Mutating an antibody against a bacterial dehydrogenase domain

The starting design is an antibody Fv whose heavy and light chains meet a mostly looped surface on the NAD-binding domain of an Escherichia coli D-isomer specific 2-hydroxyacid dehydrogenase.

Target: MVHKALNANSISVAEMTILMMLSSSRKYVEIESQARNGKDIRLVGYELYQKNLGLIGLGAIGQHVAHIAHSMGMTITAHDPHIDKSKVPSYIELKSPDEIYQYSDVISLHLPLLDSTRNIINDSVFEKMKSSAILINTARGGLVDEKSLYTALSNQKIAFASEDIELRERSKELTELKNYSITPHAASFTDEADHNTMQISIKNVLQELEKE

Starting design: VH: EVQLQQSGPELVQPGASVKISCKTSGYTFTDSLSHWVKQSHGKSLEWIGGIDNLYGVTSYKQSFKDKATLTVDKSSSTAYMELNSLTSEDSAVYYCATDGHAYWGQGTLVTVSA VL: DILLTQSPAILSVSPGERVSFSCRASQSVDKRLHWFQQRINGSPRLLIEYATKLASGIPSRFSGSGSGTDFTLTINSVESEDIADYYCQQAYDDVLTFGSGTKLEIK

In silico complex, binder last:
């Protein structure tokens, strides 16, 4: 029996999350695309230094993101109702979801998809967010109500959103917005994630064989 | 035309196991969850648990953690629930449903004979 | 687990009457409460999602209201095809729960 490789890709996904945060704040994709077309376009972006990162979910990926973002000089807040508070690093301040929506410059989702989390990011959440906020989703497309997201981005209720999900989960109209970026569920596609998954699977198989 | 087609009725003896299938079509299976619900005769609906069809992550009502096992086969777009150590209290209709319980299967009657 | 209390257990009304079903949660579930209909020998059918949103294909005589702990399903003019059991369900907690149901009977 091959066990699922727990945490095998958490660093890869965390690094992708940081990349998506920086790409969104610096408008990297648009600038690079325009340069490839010979256009000398400079778009004004934002530093993440001293900005507030709000994490919804504080599992392995969320904690790695928190560590890196803290090292970049960000203030870290998080919400996870299932976390053991005694094991949370002191630089992470635990907050309610509404506090995170209201005060964060960047919000990053690290939740499983459940009926309780389906469409948890919806119209009422976008109304609470800063107009300068950036939404990052490396988890599942079902966490964000697509109609609400399209409306929020089109009306500039938030500044930017970036998602790493299956392309078919989003409409062409959304993916064509200039303040939206999507990658095709690619966050775990690294050499290291492949090697870690294989090593964990081999270890689990060896443990099963040692049981007789 | 979302469809959830469950396997047929089961008549089983106490102590046996049964595995109910839920074959789906009309939507992208891996974008959704699969839920399982029990309904004893003349009684309310009781949520058993759910599974993320992409990652296989499960959640269970506490009373079903040792009774039910949820799995999926992504290649056939089919969800499964296995019930073990059956007793007469397990006699019921069992439903599968999509995320949000927007679409339901036709139900599978399980009868545990004395 | 979040307890959902439905009342009354049975509603008996004449065709064309307005009827209301009550669901009370043991704690706030915000708007993450859904309503289902189950006709005799049928599978449950989603009527209302997120307390107030009419599901696809459901007649406009059905409506939902409420937030927090108190929720109401209303049929503004009952028809004979509405004979069924009606259930509320919360999707606020990771462990989902259903109410005990209310049976609608037509006189």
């Amino acid at each position: 029996m091959v066990h699922k490789a727990l945490n095998a890709n958490s660093i890869s996904v965390a690094e992708m999350t940081i990349l998506m945060m920086l790409s969104s704040s610096r408008k990297y994709v648009e600038i690079e695309s325009q340069a490839r077309n010979g256009k000398d376009i400079r778009l004004v972006g934002y530093e993440l230094y001293q900005k507030n990162l709000g994490l919804i979910g504080l599992g392995a990926i969320g904690q790695h993101v928190a560590h890196i973002a803290h090292s970049m000089g960000m203030t870290i807040t998080a919400h996870d109702p299932h976390i053991d508070k005694s094991k949370v690093p002191s630089y992470i301040e635990l907050k309610s979801p509404d506090e995170i929506y209201q005060y964060s410059d960047v919000i990053s989702l690290h939740l499983p998809l459940l009926d309780s989390t389906r469409n948890i990011i919806n119209d009422s959440v976008f109304e609470k967010m800063k107009s300068s906020a950036i939404l990052i989703n490396t988890a599942r497309g079902g966490l964000v109500d697509e109609k609400s997201l399209y409306t929020a981005l089109s009306n500039q209720k938030i500044a930017f959103a970036s998602e790493d999900i299956e392309l078919r989960e989003r409409s062409k109209e959304l993916t064509e917005l200039k303040n939206y970026s999507i990658t095709p569920h690619a966050a775990s596609f690294t050499d290291e994630a492949d090697h870690n998954t294989m090593q964990i699977s081999i270890k689990n198989v060896l443990q099963e064989l040692e049981k007789e | 035309e979302v469809q959830l087609q469950q396997s047929g009725p089961e008549l089983v003896q106490p102590g046996a196991s049964v595995k109910i299938s839920c074959k789906t079509s009309g939507y992208t299976f891996t974008d959704s969850l699969s839920h399982w619900v029990k309904q004893s005769h003349g009684k309310s609906l009781e949520w058993i648990g759910g599974i993320d069809n992409l990652y296989g992550v499960t959640s269970y009502k506490q009373s079903f953690k040792d009774k039910a096992t949820l799995t999926v086969d992504k290649s056939s777009s089919t969800a499964y629930m296995e019930l073990n150590s059956l007793t007469s209290e397990d006699s019921a209709v069992y439903y599968c449903a999509t995320d949000g319980h927007a679409y339901w299967g036709q139900g599978t009657l399980v009868t545990v004979s004395a | 687990d979040i307890l959902l209390t439905q009342s009354p257990a049975i509603l008996s009304v004449s065709p064309g009457e307005r009827v209301s079903f009550s669901c009370r949660a043991s704690q706030s579930v915000d708007k993450r409460l859904h309503w289902f209909q189950q006709r005799i020998n049928g599978s449950p059918r989603l009527l209302i999602e997120y307390a107030t949103k009419l599901a696809s294909g459901i007649p406009s005589r059905f409506s939902g209201s409420g937030s927090g702990t108190d929720f109401t399903l209303t049929i503004n003019s009952v028809e004979s095809e509405d004979i069924a059991d009606y259930y509320c369900q919360q999707a606020y907690d990771d462990v989902l729960t259903f109410g005990s149901g209310t049976k609608l009977e037509i006189k």

Numbering is sequential along each chain, not by an antibody scheme, and binder residues are marked heavy or light. The heavy chain's first two CDR loops face the target's Arg140, Arg168 and His185, while both chains gather around the target loop from Leu113 to Asn119. All structures and binding effects here are computed, and none has been tested by experiment.

Each candidate is built on the best design so far and compared with it. Its mutations carry forward only if it does better.

1. Heavy Asp52 forms a salt bridge with the target's Arg140, and light Tyr50 grazes its Arg118 and Asn119. What is the predicted effect of heavy Asp52Asn with light Tyr50Asp on binding? Strongly negative. The candidate cannot be placed reliably on the target. Asparagine lacks the charge for a salt bridge, a plausible cause, though losing the tyrosine ring may also matter.

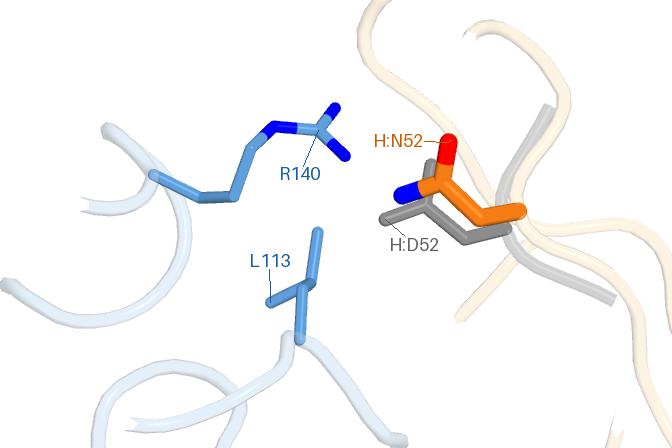
Heavy Asp52Asn, overlaid on the earlier pose near target Leu113 and Arg140, with the old side chain gray, the new one orange and target residues blue. Dashes in these pictures mark polar contacts in a single prediction; the description keeps to bonds found in a majority of the models.

2. Heavy Thr28 rests against the target's Arg168, while heavy Val57 has no steady partner. Would heavy Thr28Ser with heavy Val57Glu make predicted binding worse or better? Much better, and this becomes the best design so far. Heavy Ser28 hydrogen-bonds to Arg168, perhaps because its hydroxyl turns more freely without threonine's methyl group. Heavy Glu57 only brushes the target's Leu6. The gain belongs to the pair.

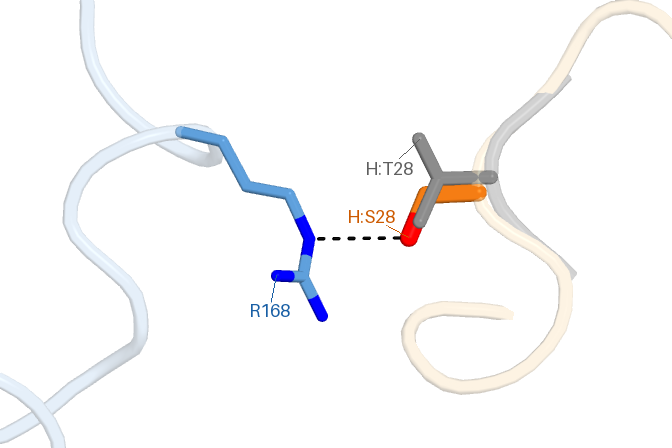
Heavy Thr28Ser beside target Arg168.

3. Light Ala91 and Leu96 both lie against the target's Asp115. What do light Ala91Ser and Leu96Ser do to predicted binding? They impair it severely. Light Ser91 keeps its contact, but light Ser96 has none that lasts, and light Asp94 lets go of the target's Leu114. Serine may be too short to fill the space leucine occupies.

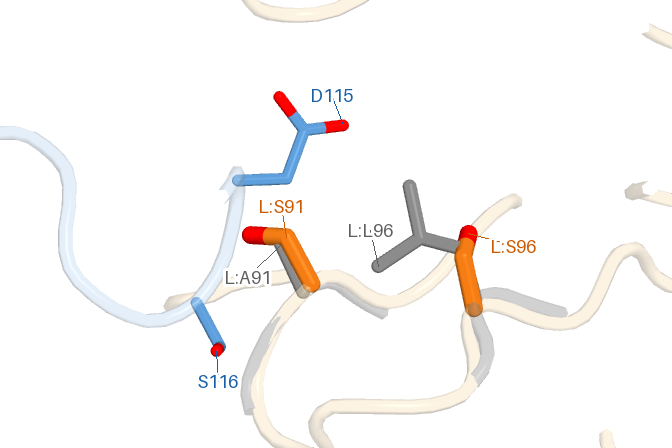
Light Ala91Ser and Leu96Ser near target Asp115 and Ser116.

4. Light Tyr92 and Asp93 only skim the target's Ser116. What is the expected effect of light Tyr92Phe with light Asp93Ser on binding? About neutral, so neither is kept. The new residues skim Ser116 just as lightly, suggesting that the lost hydroxyl and charge do little at this edge.

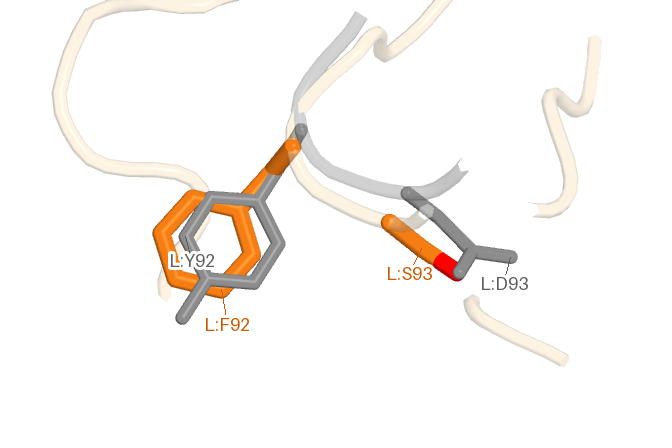
Light Tyr92Phe and Asp93Ser, with no target residue near enough to draw.

5. Heavy Leu54 leans on the target's Arg140, and light Leu96 on its Asp115. Would heavy Leu54Asp with light Leu96Ser be modelled as binding worse or better? Much worse. Heavy Asp54 makes no salt bridge, merely grazing the target's Arg140 and His185, and light Ser96 again loses contact. Both mutations trade a nonpolar side chain for a smaller polar one, so lost packing is a likely reason.

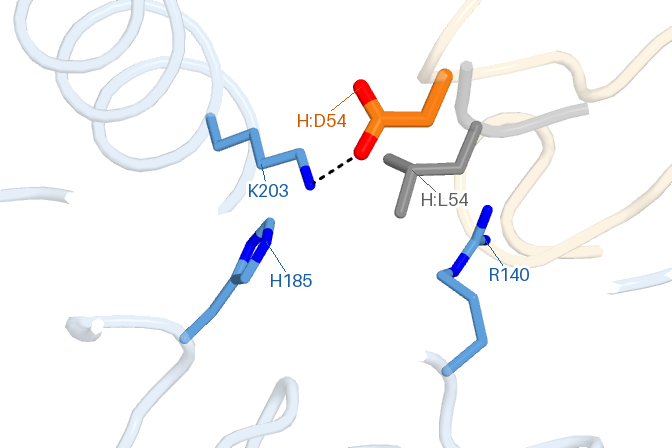
Heavy Leu54Asp near target Arg140, His185 and Lys203.

6. Heavy Glu57 brushes the target's Leu6, and light Asp93 its Ser116. How do heavy Glu57Val and light Asp93Ser affect predicted binding? They impair it. The restored valine settles against the target's His3, and light Ser93 still skims Ser116. Since Asp93Ser was part of the neutral pair in candidate 4, suspicion falls on losing the glutamate, though the contacts do not explain why.

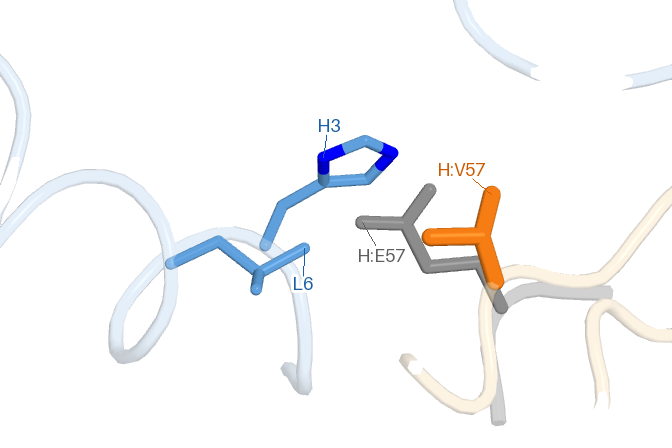
Heavy Glu57Val near target His3 and Leu6.

7. Heavy His101 hydrogen-bonds to the target's Asp115, which light Ala91 also touches. What is the computed effect of heavy His101Arg with light Ala91Ser on binding? Negative. The arginine gains a salt bridge to Asp115 and the serine stays in contact. However, heavy Gly100 loses its backbone hydrogen bond to Asp115, light Tyr50 loses one to the target's Arg118 backbone, and light Asp94 leaves the target's Leu114. The larger side chains may crowd a close-fitting site.

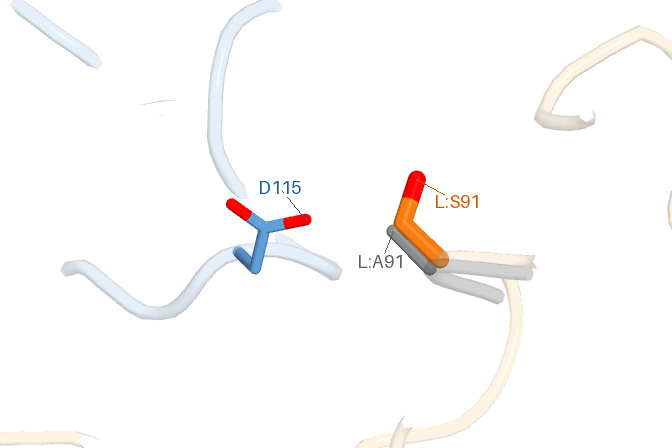
Light Ala91Ser beside target Asp115.

8. Heavy Thr30 hydrogen-bonds to the target's Arg168 and, through its backbone, to Arg140. Light Arg32 bonds to the target's backbone at Asp115, Ser116 and Arg118. Would heavy Thr30Ile with light Arg32Met make predicted binding worse or better? Far worse. The isoleucine keeps the backbone bond but only presses against Arg168. The methionine simply lies against Ser116, and light Tyr50 loses its bond to the Arg118 backbone. Neither new side chain can donate hydrogen bonds, which probably outweighs small heavy-chain gains elsewhere.

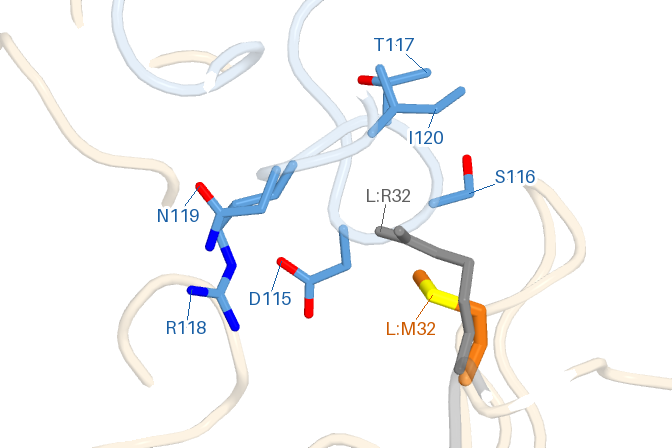
Light Arg32Met beside the target loop from Asp115 to Ile120.

9. Heavy Ser28 hydrogen-bonds to the target's Arg168, and heavy Leu33 covers its Leu113, Leu114 and Asp115. What do heavy Ser28Glu and Leu33Arg do to expected binding? They impair it greatly. The glutamate forms a salt bridge with Arg168, but the new arginine retains only Leu114, which light Asp94 no longer touches. Heavy Asp99 also ends up near the like-charged target Asp115. A charged side chain probably suits this leucine patch poorly.

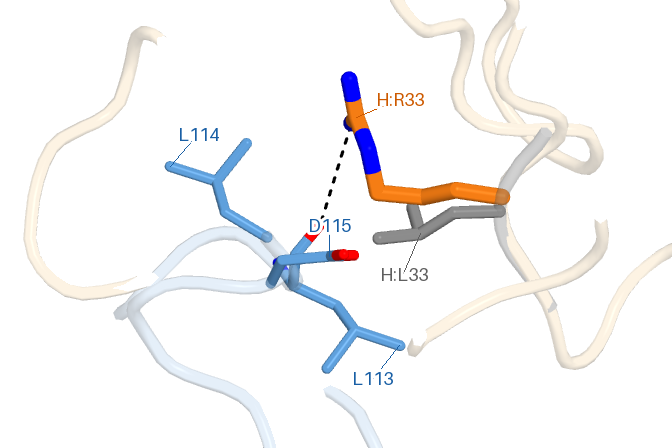
Heavy Leu33Arg against target Leu113, Leu114 and Asp115.

10. Heavy Tyr55 hydrogen-bonds to the target's His185, and light Arg32 holds the target's backbone around Ser116. What is the predicted effect of heavy Tyr55Trp with light Arg32Leu on binding? Strongly negative. The tryptophan lies against the target's Arg140 and His185 without that bond, and the leucine finds no steady partner. Heavy His101 and light Tyr50 lose hydrogen bonds to the target's Asp115 and Arg118 backbone, respectively. As in candidate 8, removing the arginine may loosen its neighbours' hold.

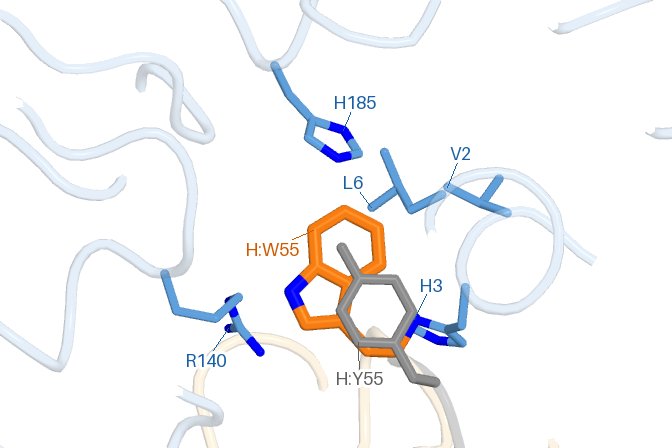
Heavy Tyr55Trp among target Val2, His3, Leu6, Arg140 and His185.

11. Heavy Ser59 grazes the target's Leu114, and light Leu96 sits against its Asp115. Would heavy Ser59Tyr with light Leu96Arg be modelled as binding worse or better? Much worse, with no trustworthy binding position emerging. An arginine near an aspartate looks attractive, but both replacements are larger and may not fit around this loop.

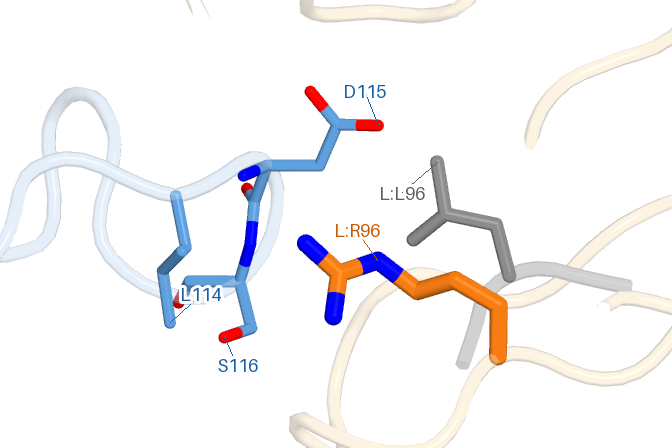
Light Leu96Arg near target Leu114, Asp115 and Ser116.

12. Heavy Asp31 forms a salt bridge with the target's Arg168 while touching the like-charged Glu169, and heavy Tyr55 bonds to the target's His185. How do heavy Asp31Asn and Tyr55Leu affect predicted binding? They impair it severely. The placement becomes too uncertain to read contacts from. The pair removes a charge and an aromatic ring together, so the cause is unresolved.

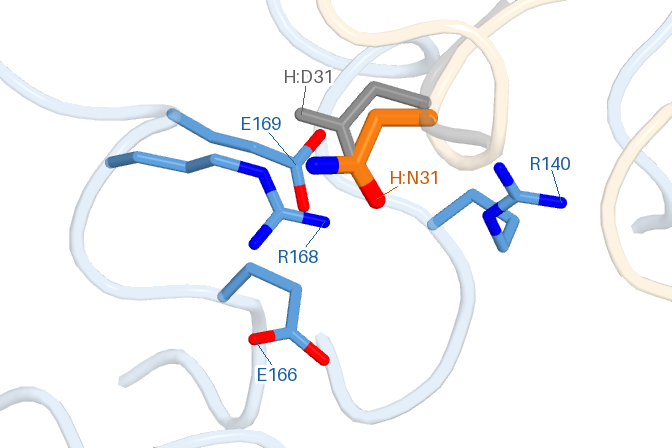
Heavy Asp31Asn, overlaid on the earlier pose near target Arg140, Glu166, Arg168 and Glu169.

13. In the best design so far, the framework residue light Glu49 forms a salt bridge with the target's Arg118, and light Tyr50 hydrogen-bonds to that arginine's side chain and backbone. What is the expected effect of light Glu49His with light Tyr50Leu on binding? Strongly negative. No dependable arrangement of the complex is found. The likely reason is that Arg118 loses both an opposite charge and a hydroxyl partner.

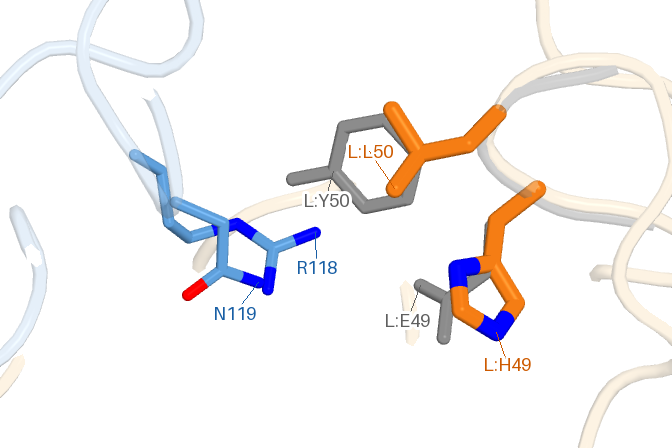
Light Glu49His and Tyr50Leu, overlaid on the earlier pose near target Arg118 and Asn119.

14. Heavy Asp31 still sits between attraction to the target's Arg168 and repulsion from its Glu169, while light Tyr92 skims the target's Ser116. Would heavy Asp31Gly with light Tyr92Phe make predicted binding worse or better? Better, and both carry into the new best design so far. The glycine makes only faint contacts and the phenylalanine still skims Ser116. Nearby, heavy Tyr27 gains a backbone hydrogen bond to Arg168, and heavy Ser28 and Thr30 bond to the target's Glu166. Hydrogen bonds are lost from heavy Ser28, heavy Tyr55 and light Asp94 to the target's Arg168, His185 and His82, respectively. Glycine may relieve repulsion and let the loop resettle, though its effect is not isolated.

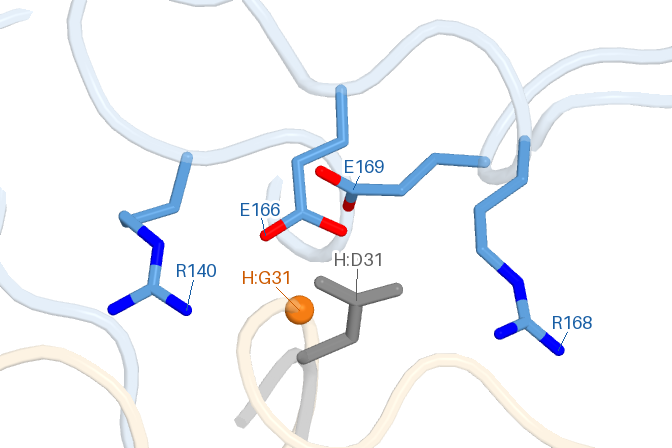
Heavy Asp31Gly near target Arg140, Glu166, Arg168 and Glu169.

15. Heavy Gly31 lightly meets the target's Leu113, Arg140, Glu166 and Glu169, and light Lys53 forms a salt bridge with its Asp145. What do heavy Gly31Trp and light Lys53Tyr do to computed binding? They impair it greatly. The tryptophan contacts the target's Arg140, Glu166 and His185, but the binder shifts. Heavy Tyr27 and Ser28 release the target's Arg168, heavy Thr30 loses its bond to Arg140, and light Tyr53 has no steady partner. Added bulk and the lost salt bridge could both contribute.

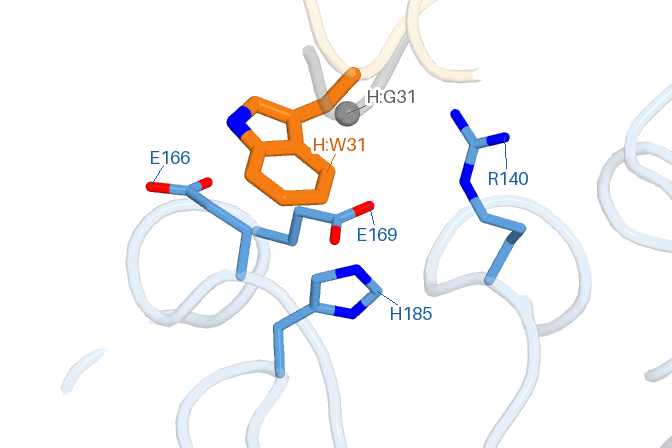
Heavy Gly31Trp near target Arg140, Glu166, Glu169 and His185.

16. Light Arg32 bonds to the target's backbone at Asp115, Ser116 and Arg118, and light Lys53 pairs with its Asp145. What is the predicted effect of light Arg32Asn with light Lys53Arg on binding? Negative. Light Arg53 preserves the salt bridge, but light Asn32 only grazes Asp115 and Ser116. Heavy His101 loses its bond to Asp115, although heavy Glu57 gains one to the target's His3. Asparagine can donate hydrogen bonds but probably lacks the reach.

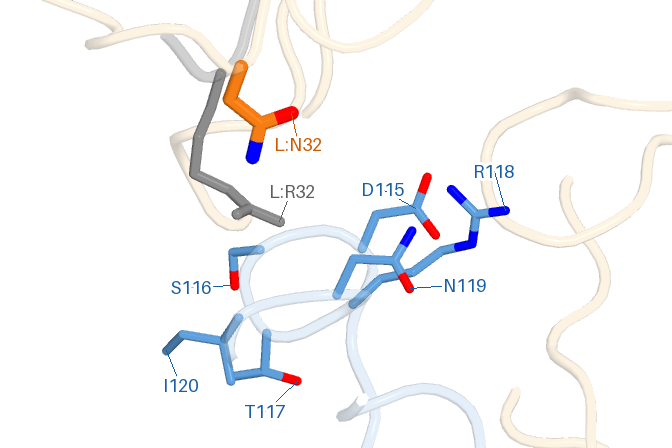
Light Arg32Asn beside the target loop from Asp115 to Ile120.

17. Heavy Tyr55 now rests on the target's Val2 and Leu6, and light Leu96 on its Asp115. Would heavy Tyr55Asn with light Leu96Gln make expected binding worse or better? Far worse. The binder no longer takes up a convincing position. Both mutations put polar amides in place of packing side chains, which may weaken separate parts of the interface at once.

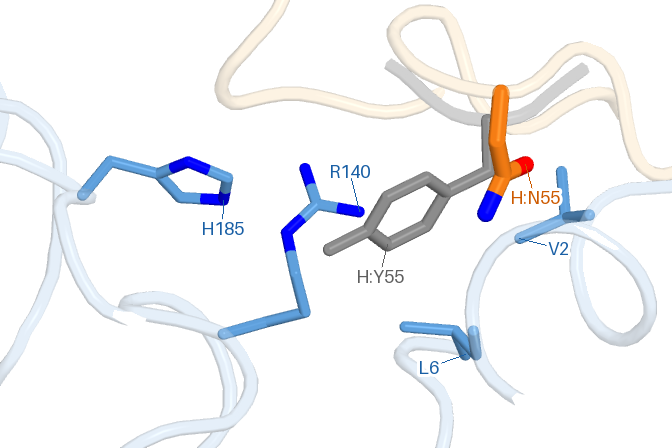
Heavy Tyr55Asn, overlaid on the earlier pose near target Val2, Leu6, Arg140 and His185.

The best design overall is candidate 14, carrying heavy Thr28Ser, Asp31Gly and Val57Glu with light Tyr92Phe. It is predicted to bind far better than the starting design, and its interface is modelled with confidence.

Final design: VH: EVQLQQSGPELVQPGASVKISCKTSGYSFTGSLSHWVKQSHGKSLEWIGGIDNLYGETSYKQSFKDKATLTVDKSSSTAYMELNSLTSEDSAVYYCATDGHAYWGQGTLVTVSA VL: DILLTQSPAILSVSPGERVSFSCRASQSVDKRLHWFQQRINGSPRLLIEYATKLASGIPSRFSGSGSGTDFTLTINSVESEDIADYYCQQAFDDVLTFGSGTKLEIK

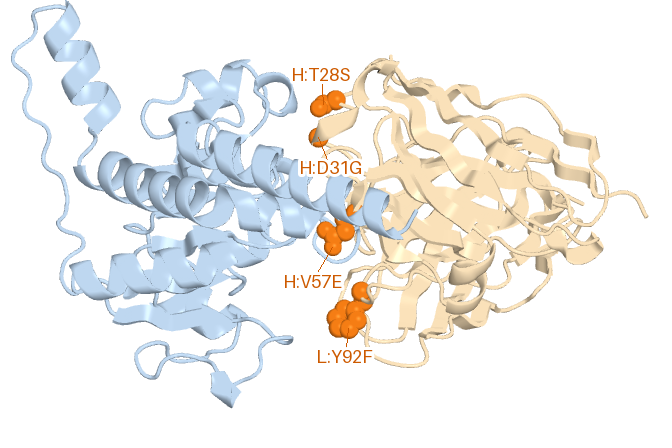
The whole final complex, with the target pale blue, the binder pale orange and side chains that differ from the start as orange spheres.

What does this target want from a binder? Because mutations came in pairs, preferences at single positions are inferences. Around the target loop from Leu113 to Asn119, the predictions favor a close fit. Heavy Leu33 covers the leucines, while heavy His35, Gly100 and His101 hydrogen-bond to Asp115, with nonpolar light Ala91 and Leu96 alongside. Light Arg32 supplies a long donor for the loop's backbone, and the target's Arg118 is met by acidic heavy Asp99 and light Glu49 and by the hydroxyl of light Tyr50.

Elsewhere, the predictions favor an acid at heavy 52 for the target's Arg140, a positive charge at light 53 for its Asp145, and heavy Leu54 and Tyr55 for packing. Near the target's Glu166 and Arg168, they favor small hydroxyl side chains at heavy 28 and 30 with glycine at heavy 31. Glutamate appears preferable to valine at heavy 57 for unclear reasons, and light 92 and 93 seem tolerant.

The predictions argue against replacing light Arg32, making the packing leucines polar, and adding bulk at heavy 31 or around the target's Asp115. They also caution against chasing a new salt bridge at the expense of the contacts around it.